Biochemist: How does a small protein grip a patch of leucines, proline and alanine, where the side chains offer no hydrogen bonds, while also accommodating the acidic residues nearby? That is the problem at this site on thiol reductase thioredoxin from a Nitrospirota bacterium.

The target sequence is MANDTALLRCRSCKALNRVPVKKLTQNPLCGKCKALLDFPFQAVAATAASFDQELASWLETVLVVFWAKGNDLWKKIEPAVADIAFAQAGRLKVIKVDLDAEPGLALLFSVQTAPTFLTFRDSKQLGRLDGAPREASELAQWVQSSMS

The starting 73-residue minibinder is MLTEEDLEQLAEQVKIFRKMSAKDQIDVIEILIRRYKRNGNDKEKRGYLLVQIIVFSEAYIISRIENGDLDNQ

Structure prediction before any mutation:
Amino acid sequence: MANDTALLRCRSCKALNRVPVKKLTQNPLCGKCKALLDFPFQAVAATAASFDQELASWLETVLVVFWAKGNDLWKKIEPAVADIAFAQAGRLKVIKVDLDAEPGLALLFSVQTAPTFLTFRDSKQLGRLDGAPREASELAQWVQSSMS
Amino acid sequence: MLTEEDLEQLAEQVKIFRKMSAKDQIDVIEILIRRYKRNGNDKEKRGYLLVQIIVFSEAYIISRIENGDLDNQ
């Protein structure tokens, strides 16, 4: 009998919480400090100040995309990223980083162009994809390969 | 702990770092310090983070000297 659960880190007390995926929409509370365990169903914008906490709050697979306003490749693939964030909610967290606004994060991850995709699990980088694949399905497949 | 590849990557990062604004340079150093504090149980990762902090802080100081920001008025 498979029980789908996700590991979340409480933002307040840093305790790890294993939450059934179907309960993520029911405002789950940290078992230790009772603070709300937050899980967004949309891509979350991160800055230099927030990135490490956003990454650490979700111990399952995280997809990070570095994007740039006015970049043609980003404009083409952005709807697929949004679709992935919604469709994979409860299994995947999506973080987006404005490449132009966050040169420090870009430096630390060696990101020079947009879009660039990184995958993480438990805050450890699993993979990297520079640029956008031609089709949304190729992006989805690449993300799925990081979720196993 | 530090490979030749690690040092080469760091040197390239320093070149990019030196072109950044003073504010963005500080943001990088702050991120690294926060990560150092968070990784108290991983000696190898803390050691690499310390090298990064030292190297980027030195680059920051050099940038301030070159821009005249540390000159006594």

Structural biologist: All structures and effects on binding here are computed, not measured. The binder's first two helices and their connecting loop, with Phe56 from its third helix, cover target Pro103, Gly104, Leu107 and Leu108. Its second helix also reaches target Ala48 and Asp52. I call target residues by that name, and all others belong to the binder.

Biochemist: With the starting design as the current lead, what does p.Asp24Leu + p.Val28Glu do?

Structural biologist: Predicted binding is greatly reduced. In the lead's second helix, Asp24 rests on target Pro103, and Val28 sits against target Gly104, Leu107 and Leu108. The variant has no reliable bound arrangement. Burying a carboxylate among leucines is a plausible cost, though either replacement could contribute.

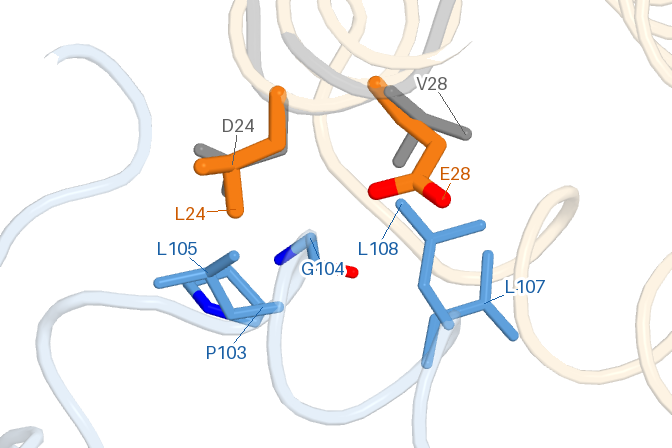
The p.Asp24Leu + p.Val28Glu variant is overlaid on the earlier pose near target Pro103, Gly104, Leu107 and Leu108, with old side chains gray, new ones orange and target residues blue. Only one of the repeated predictions is pictured each time, with dashes for its possible hydrogen bonds; a bond that most other predictions lack is treated as absent in the text.

Biochemist: And p.Gln9Asn + p.Ile31Pro?

Structural biologist: It ranks far lower. Gln9 in the first helix only grazes target Ser110, but Ile31 in the second lies against target Ala48 and Leu108. Proline lacks the backbone NH that a helix needs, so it may distort this segment, although the variant's placement is too uncertain to tell.

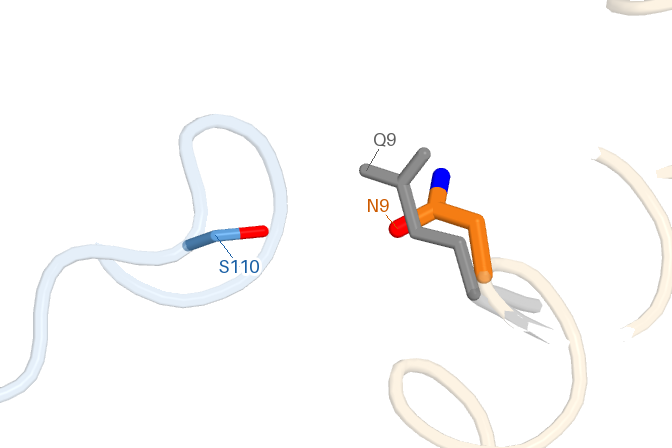
The p.Gln9Asn replacement appears near target Ser110, superimposed on the earlier pose.

Biochemist: How does p.Asp27Leu + p.Arg35His fare?

Structural biologist: Computed binding goes down sharply, leaving no trustworthy complex. On the second helix, Asp27 touches target Ala48, while Arg35 lies against target Asp52 and forms a salt bridge with it. Histidine is shorter and mostly neutral, so it probably cannot sustain that pairing.

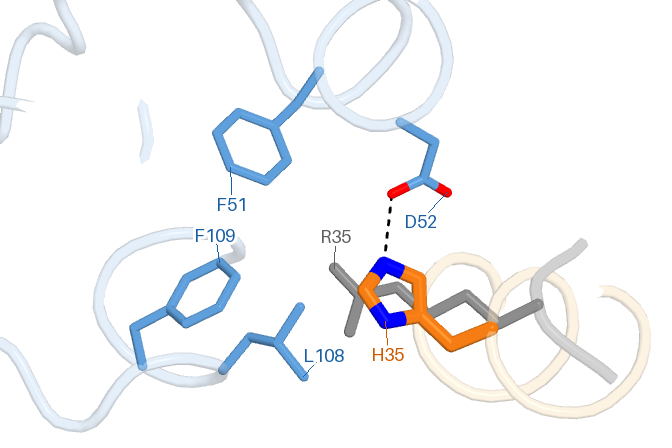
The p.Arg35His replacement is shown with target Phe51, Asp52, Leu108 and Phe109.

Biochemist: What about p.Gln9Glu + p.Ile65Lys?

Structural biologist: Predicted binding is improved, and this becomes the current lead. Glu9 brushes target Ser110 just as glutamine does, and position 65 in the third helix has no lasting contact before or after. The contacts do not explain the gain.

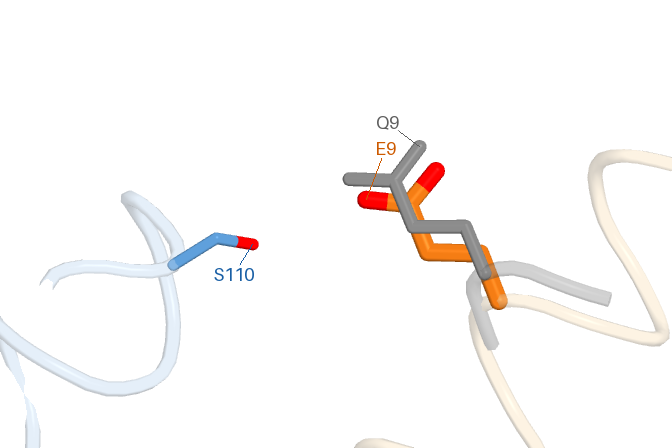
The p.Gln9Glu replacement is drawn beside target Ser110.

Biochemist: From that lead, what follows p.Glu9Leu + p.Phe17His + p.Met20Gln?

Structural biologist: Predicted affinity falls steeply, and the binder cannot be placed reliably. Beyond Glu9's light touch on target Ser110, the lead has Phe17 of the first helix on target Leu107 and Met20 of the loop on target Pro103. Making both more polar probably weakens this nonpolar cover.

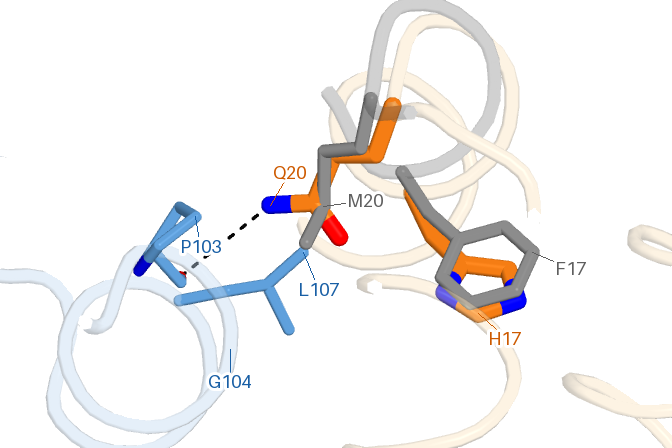
The pair p.Phe17His + p.Met20Gln appears with target Pro103, Gly104 and Leu107.

Biochemist: Where does p.Phe17Leu + p.Asp27Tyr + p.Arg35Gln rank?

Structural biologist: Far lower, without a dependable pose. The original residues meet target Leu107, Ala48 and Asp52, respectively. Leucine stays hydrophobic but is smaller than phenylalanine, tyrosine adds bulk, and glutamine cannot form a salt bridge. Any of these could matter.

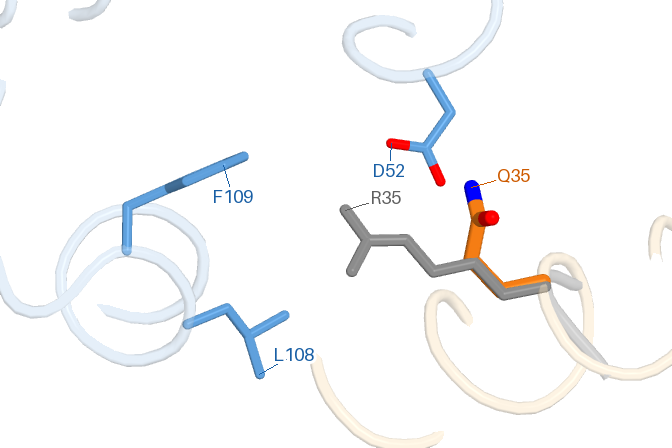
The p.Arg35Gln replacement is laid onto the earlier pose by target Asp52, Leu108 and Phe109.

Biochemist: What happens with p.Val28Ile + p.Arg34Trp?

Structural biologist: The variant is predicted to bind much more weakly, and its position is unresolved. Val28 fits against target Gly104 and the nearby leucines, where an extra carbon may crowd the surface. Arg34, also in the second helix, donates a hydrogen bond to the backbone of target Ala48, which a rigid indole might not reach.

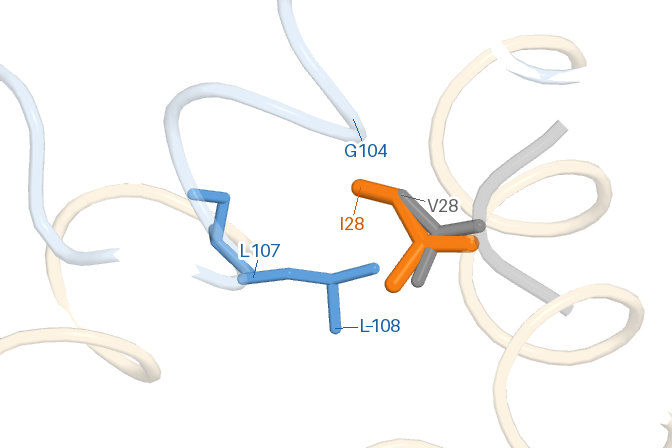
The p.Val28Ile replacement is shown against target Gly104, Leu107 and Leu108.

Biochemist: And with p.Phe17Met + p.Asp24Lys + p.Arg34Leu?

Structural biologist: Computed binding goes far down, with no credible complex to inspect. The replacements remove the ring on target Leu107, reverse a charge beside target Pro103, and take away the side chain that hydrogen bonds to target Ala48. Their effects cannot be separated.

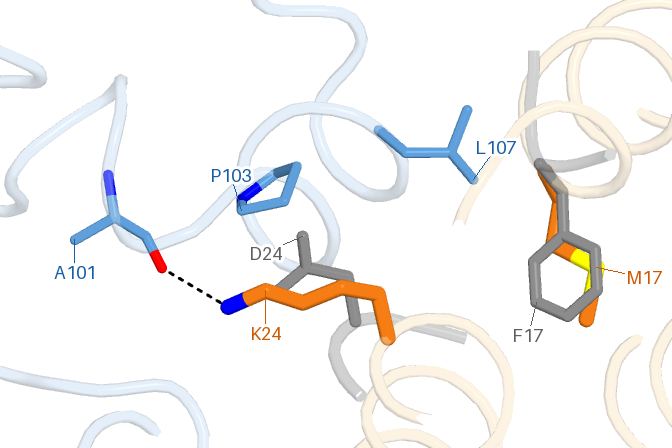
The pair p.Phe17Met + p.Asp24Lys is drawn with target Ala101, Pro103 and Leu107.

Biochemist: What is the prediction for p.Gln13Leu + p.Arg34Leu?

Structural biologist: Predicted binding is strongly reduced, and no clear pose emerges. Gln13 in the first helix both touches target Leu107 and hydrogen bonds to its backbone, while Arg34 bonds to the backbone of target Ala48. Leucine side chains can make neither bond, which suggests that these polar links help align the binder.

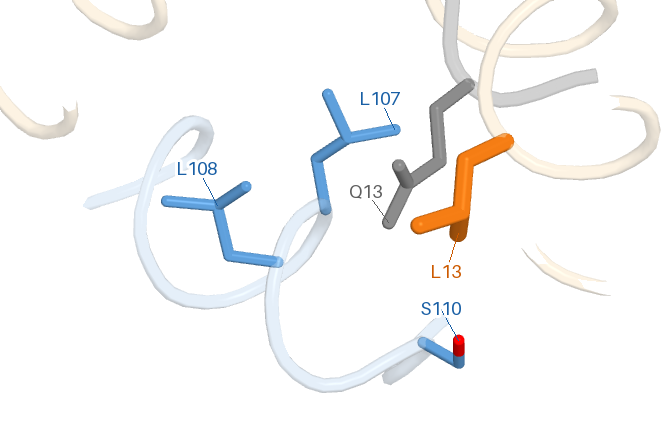
The p.Gln13Leu replacement appears beside target Leu107, Leu108 and Ser110.

Biochemist: How about p.Ile31Tyr + p.Arg38Asn?

Structural biologist: It ranks much lower and has no settled placement. In the current lead, Ile31 nestles among target Ala48, Leu105 and Leu108, and Arg38, farther along the same helix, forms another salt bridge to target Asp52. Tyrosine may bury a hydroxyl without a partner, while asparagine gives up both charge and reach.

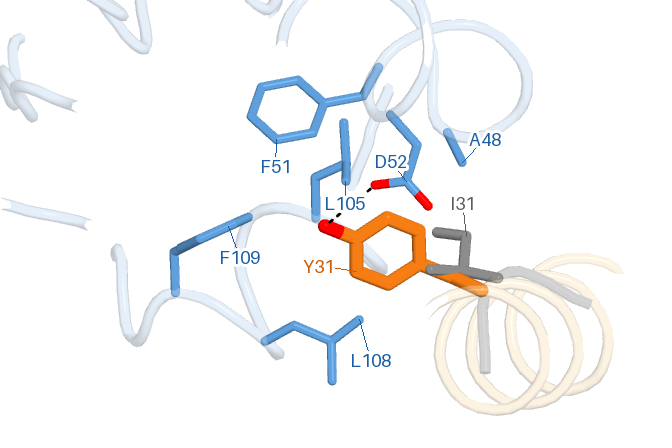
The p.Ile31Tyr replacement is shown among target residues including Ala48, Asp52, Leu105 and Leu108.

Biochemist: And p.Ile31Phe + p.Phe56Met?

Structural biologist: Predicted binding is essentially unchanged, so the current lead stays. Phe31 keeps isoleucine's partners and adds target Gly104, and Met56 still meets target Leu107. Elsewhere, Ile16 gains target Ser110 and Gln112, Val28 trades target Gly104 for target Pro103, and Asp27 and Arg34 lose their links to target Ala48. A ring apparently fits at position 31 in this combination, with gains and losses perhaps cancelling.

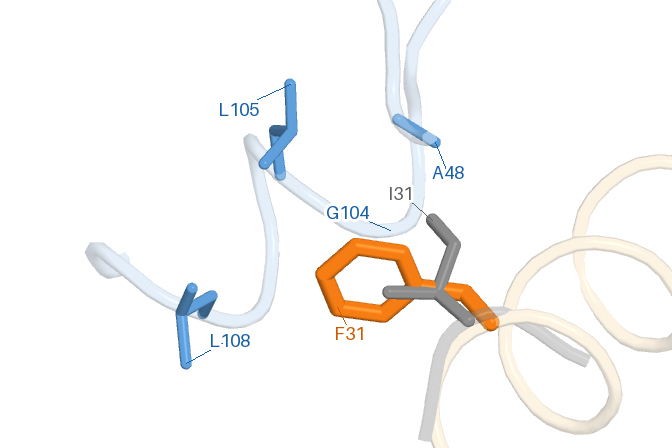
The p.Ile31Phe replacement appears with target Ala48, Gly104, Leu105 and Leu108, the old binder overlaid on the new pose.

Biochemist: What does p.Met1Gly + p.Leu7Lys do?

Structural biologist: Predicted affinity rises, and both replacements are carried forward. Neither the N-terminal residue nor position 7 in the first helix holds a contact with the target in either design, so the interface offers no direct explanation.

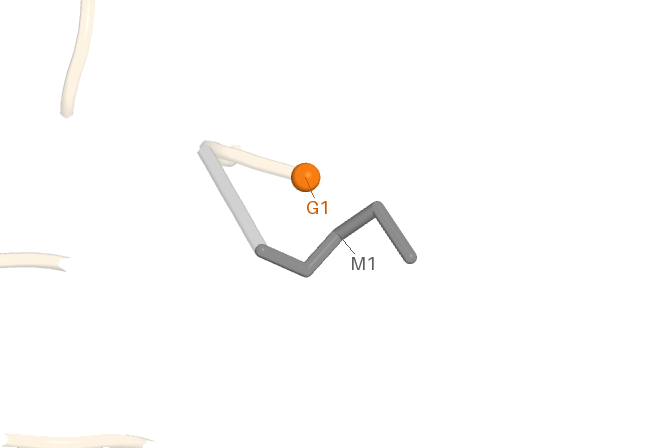
The p.Met1Gly replacement is shown with no target residue near enough to draw.

Biochemist: What about adding p.Glu4Lys + p.Met20Leu + p.Ser21Lys?

Structural biologist: This variant is predicted to bind more tightly and becomes the current lead. Leu20 takes over methionine's contact with target Pro103. Position 4 in the first helix and position 21 in the loop have no persistent target partner before or after. Leucine's less flexible side chain may suit the proline ring, but the lysines could also contribute.

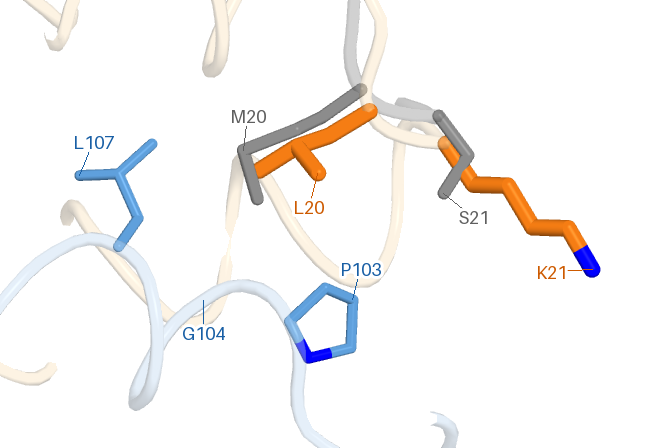
The pair p.Met20Leu + p.Ser21Lys appears near target Pro103, Gly104 and Leu107.

Biochemist: How does p.Leu20Asp + p.Val28Ile compare?

Structural biologist: Computed binding goes down heavily, and the bound geometry is uncertain. Aspartate puts a charge where Leu20 covers target Pro103, and isoleucine enlarges the residue facing target Gly104 and Leu108. Both variants containing Ile28 fare poorly, but neither isolates it.

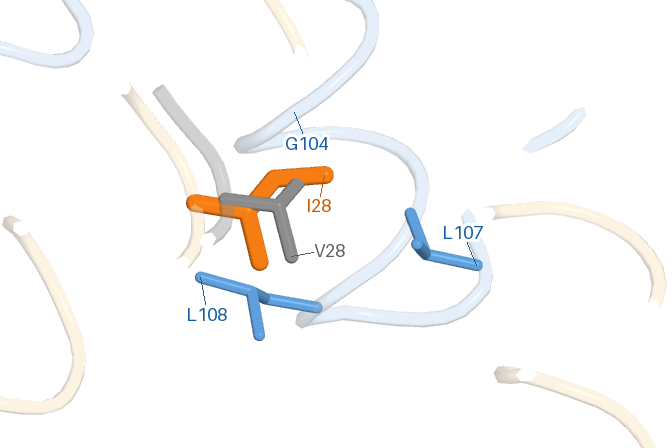
The p.Val28Ile replacement is drawn with target Gly104, Leu107 and Leu108.

Biochemist: And p.Glu9Lys + p.Leu20Gln + p.Asp27Asn?

Structural biologist: Predicted binding is greatly reduced. In this lead, Glu9 hydrogen bonds to target Ser110, which Lys9 merely skims. Gln20 stays on target Pro103 and adds a hydrogen bond to its backbone. Asn27 stays on target Ala48 and removes a negative charge close to target Glu102. Those apparent gains may be outweighed by the lost serine bond or the cost of stripping water from glutamine.

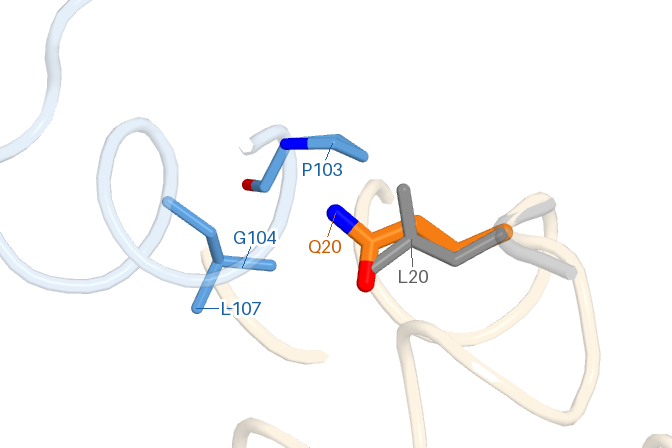
The p.Leu20Gln replacement is shown by target Pro103, Gly104 and Leu107.

Biochemist: What comes of p.Asp27Lys + p.Arg35Val?

Structural biologist: It ranks far lower, with no convincing pose. Lysine at position 27 could in principle complement target Glu102, but the short, nonpolar valine cannot replace Arg35's salt bridge to target Asp52. That loss may dominate.

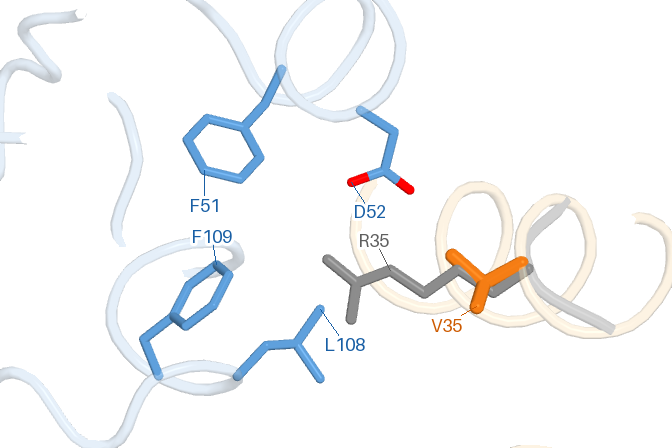
The p.Arg35Val replacement is superimposed on the earlier pose near target Phe51, Asp52, Leu108 and Phe109.

Biochemist: And of p.Ile16Met + p.Asp27Val + p.Arg35Tyr?

Structural biologist: Predicted affinity falls sharply, and the new contacts cannot be assigned. Ile16 in the first helix normally leans on target Leu107, and Asp27 on target Ala48. Valine is a poor helix former, and tyrosine removes a positive charge from beside target Asp52, so there are several possible causes.

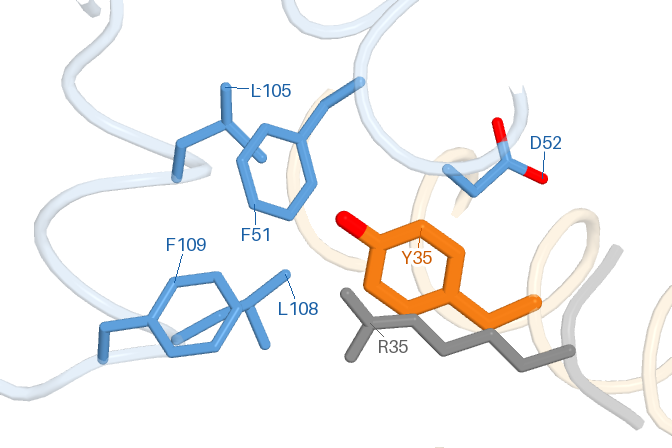
The p.Arg35Tyr replacement appears among target residues including Phe51, Asp52 and Leu108.

Biochemist: How does p.Arg34Met + p.Arg35Met + p.Arg38Lys fare?

Structural biologist: It is predicted to bind far more weakly. Met34 lies against target Asp52 instead of bonding to target Ala48, and Met35 has no stable contact. Lys38 keeps a salt bridge to target Asp52 and adds a hydrogen bond to target Ser123, but that seems too little to replace the arginines.

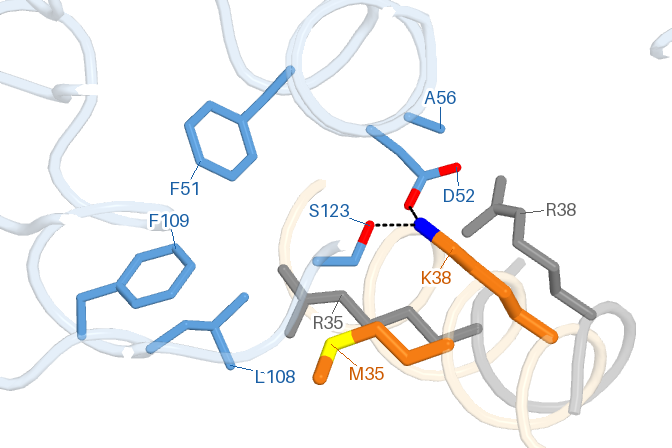
The pair p.Arg35Met + p.Arg38Lys is shown with target residues including Asp52, Leu108 and Ser123.

Biochemist: What about p.Arg18Pro + p.Tyr60Phe?

Structural biologist: Computed binding goes up, making this the current lead. Neither position 18 in the first helix nor position 60 in the third has a sustained target contact, before or after. Elsewhere, Gln13 gains a hydrogen bond to target Ser110, Ile16 reaches target Gln112, and Leu20 reaches target Leu107. A small shift in the binder could be responsible, arising from either replacement.

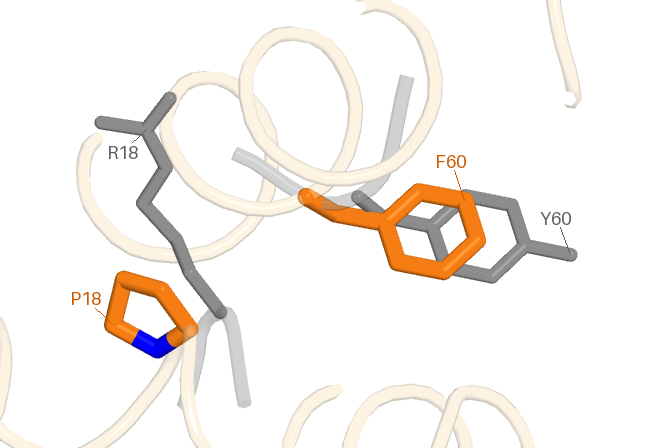
The pair p.Arg18Pro + p.Tyr60Phe is shown with no target residue close enough to include.

Biochemist: Which design ranks highest overall?

Structural biologist: That one, and it ranks far higher than the start. It carries p.Met1Gly + p.Glu4Lys + p.Leu7Lys + p.Gln9Glu + p.Arg18Pro + p.Met20Leu + p.Ser21Lys + p.Tyr60Phe + p.Ile65Lys.

Its sequence is GLTKEDKEELAEQVKIFPKLKAKDQIDVIEILIRRYKRNGNDKEKRGYLLVQIIVFSEAFIISRKENGDLDNQ

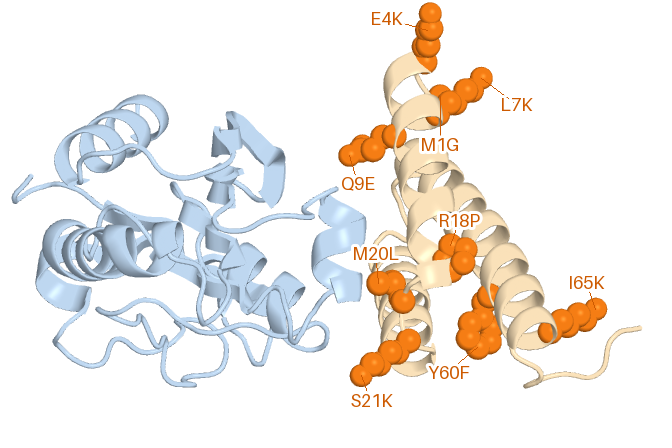
The whole final complex shows the target in pale blue and the binder in pale orange, with side chains that differ from the start as orange spheres.

Biochemist: So what does this target want from a binder?

Structural biologist: The predictions favor a close nonpolar cover over target Pro103, Gly104, Leu107 and Leu108, supplied by Ile16, Phe17, Leu20, Val28, Ile31, Leu32 and Phe56. Position 28 appears to suit a small hydrophobic side chain and position 20 a larger one, while Phe31 and Met56 are tolerated together. Around that cover, the favored design has Glu9 and Gln13 bonding to target Ser110, Gln13 and Arg34 bonding to the target backbone, and Arg35 pairing with target Asp52.

The predictions disfavor polar or charged residues in the nonpolar cover, proline within the second helix, and giving up Arg34 or Arg35, although every such lesson rests on combined replacements. The variants they favor preserve the chemistry of the central contacts and mostly change residues at the rim or away from the target.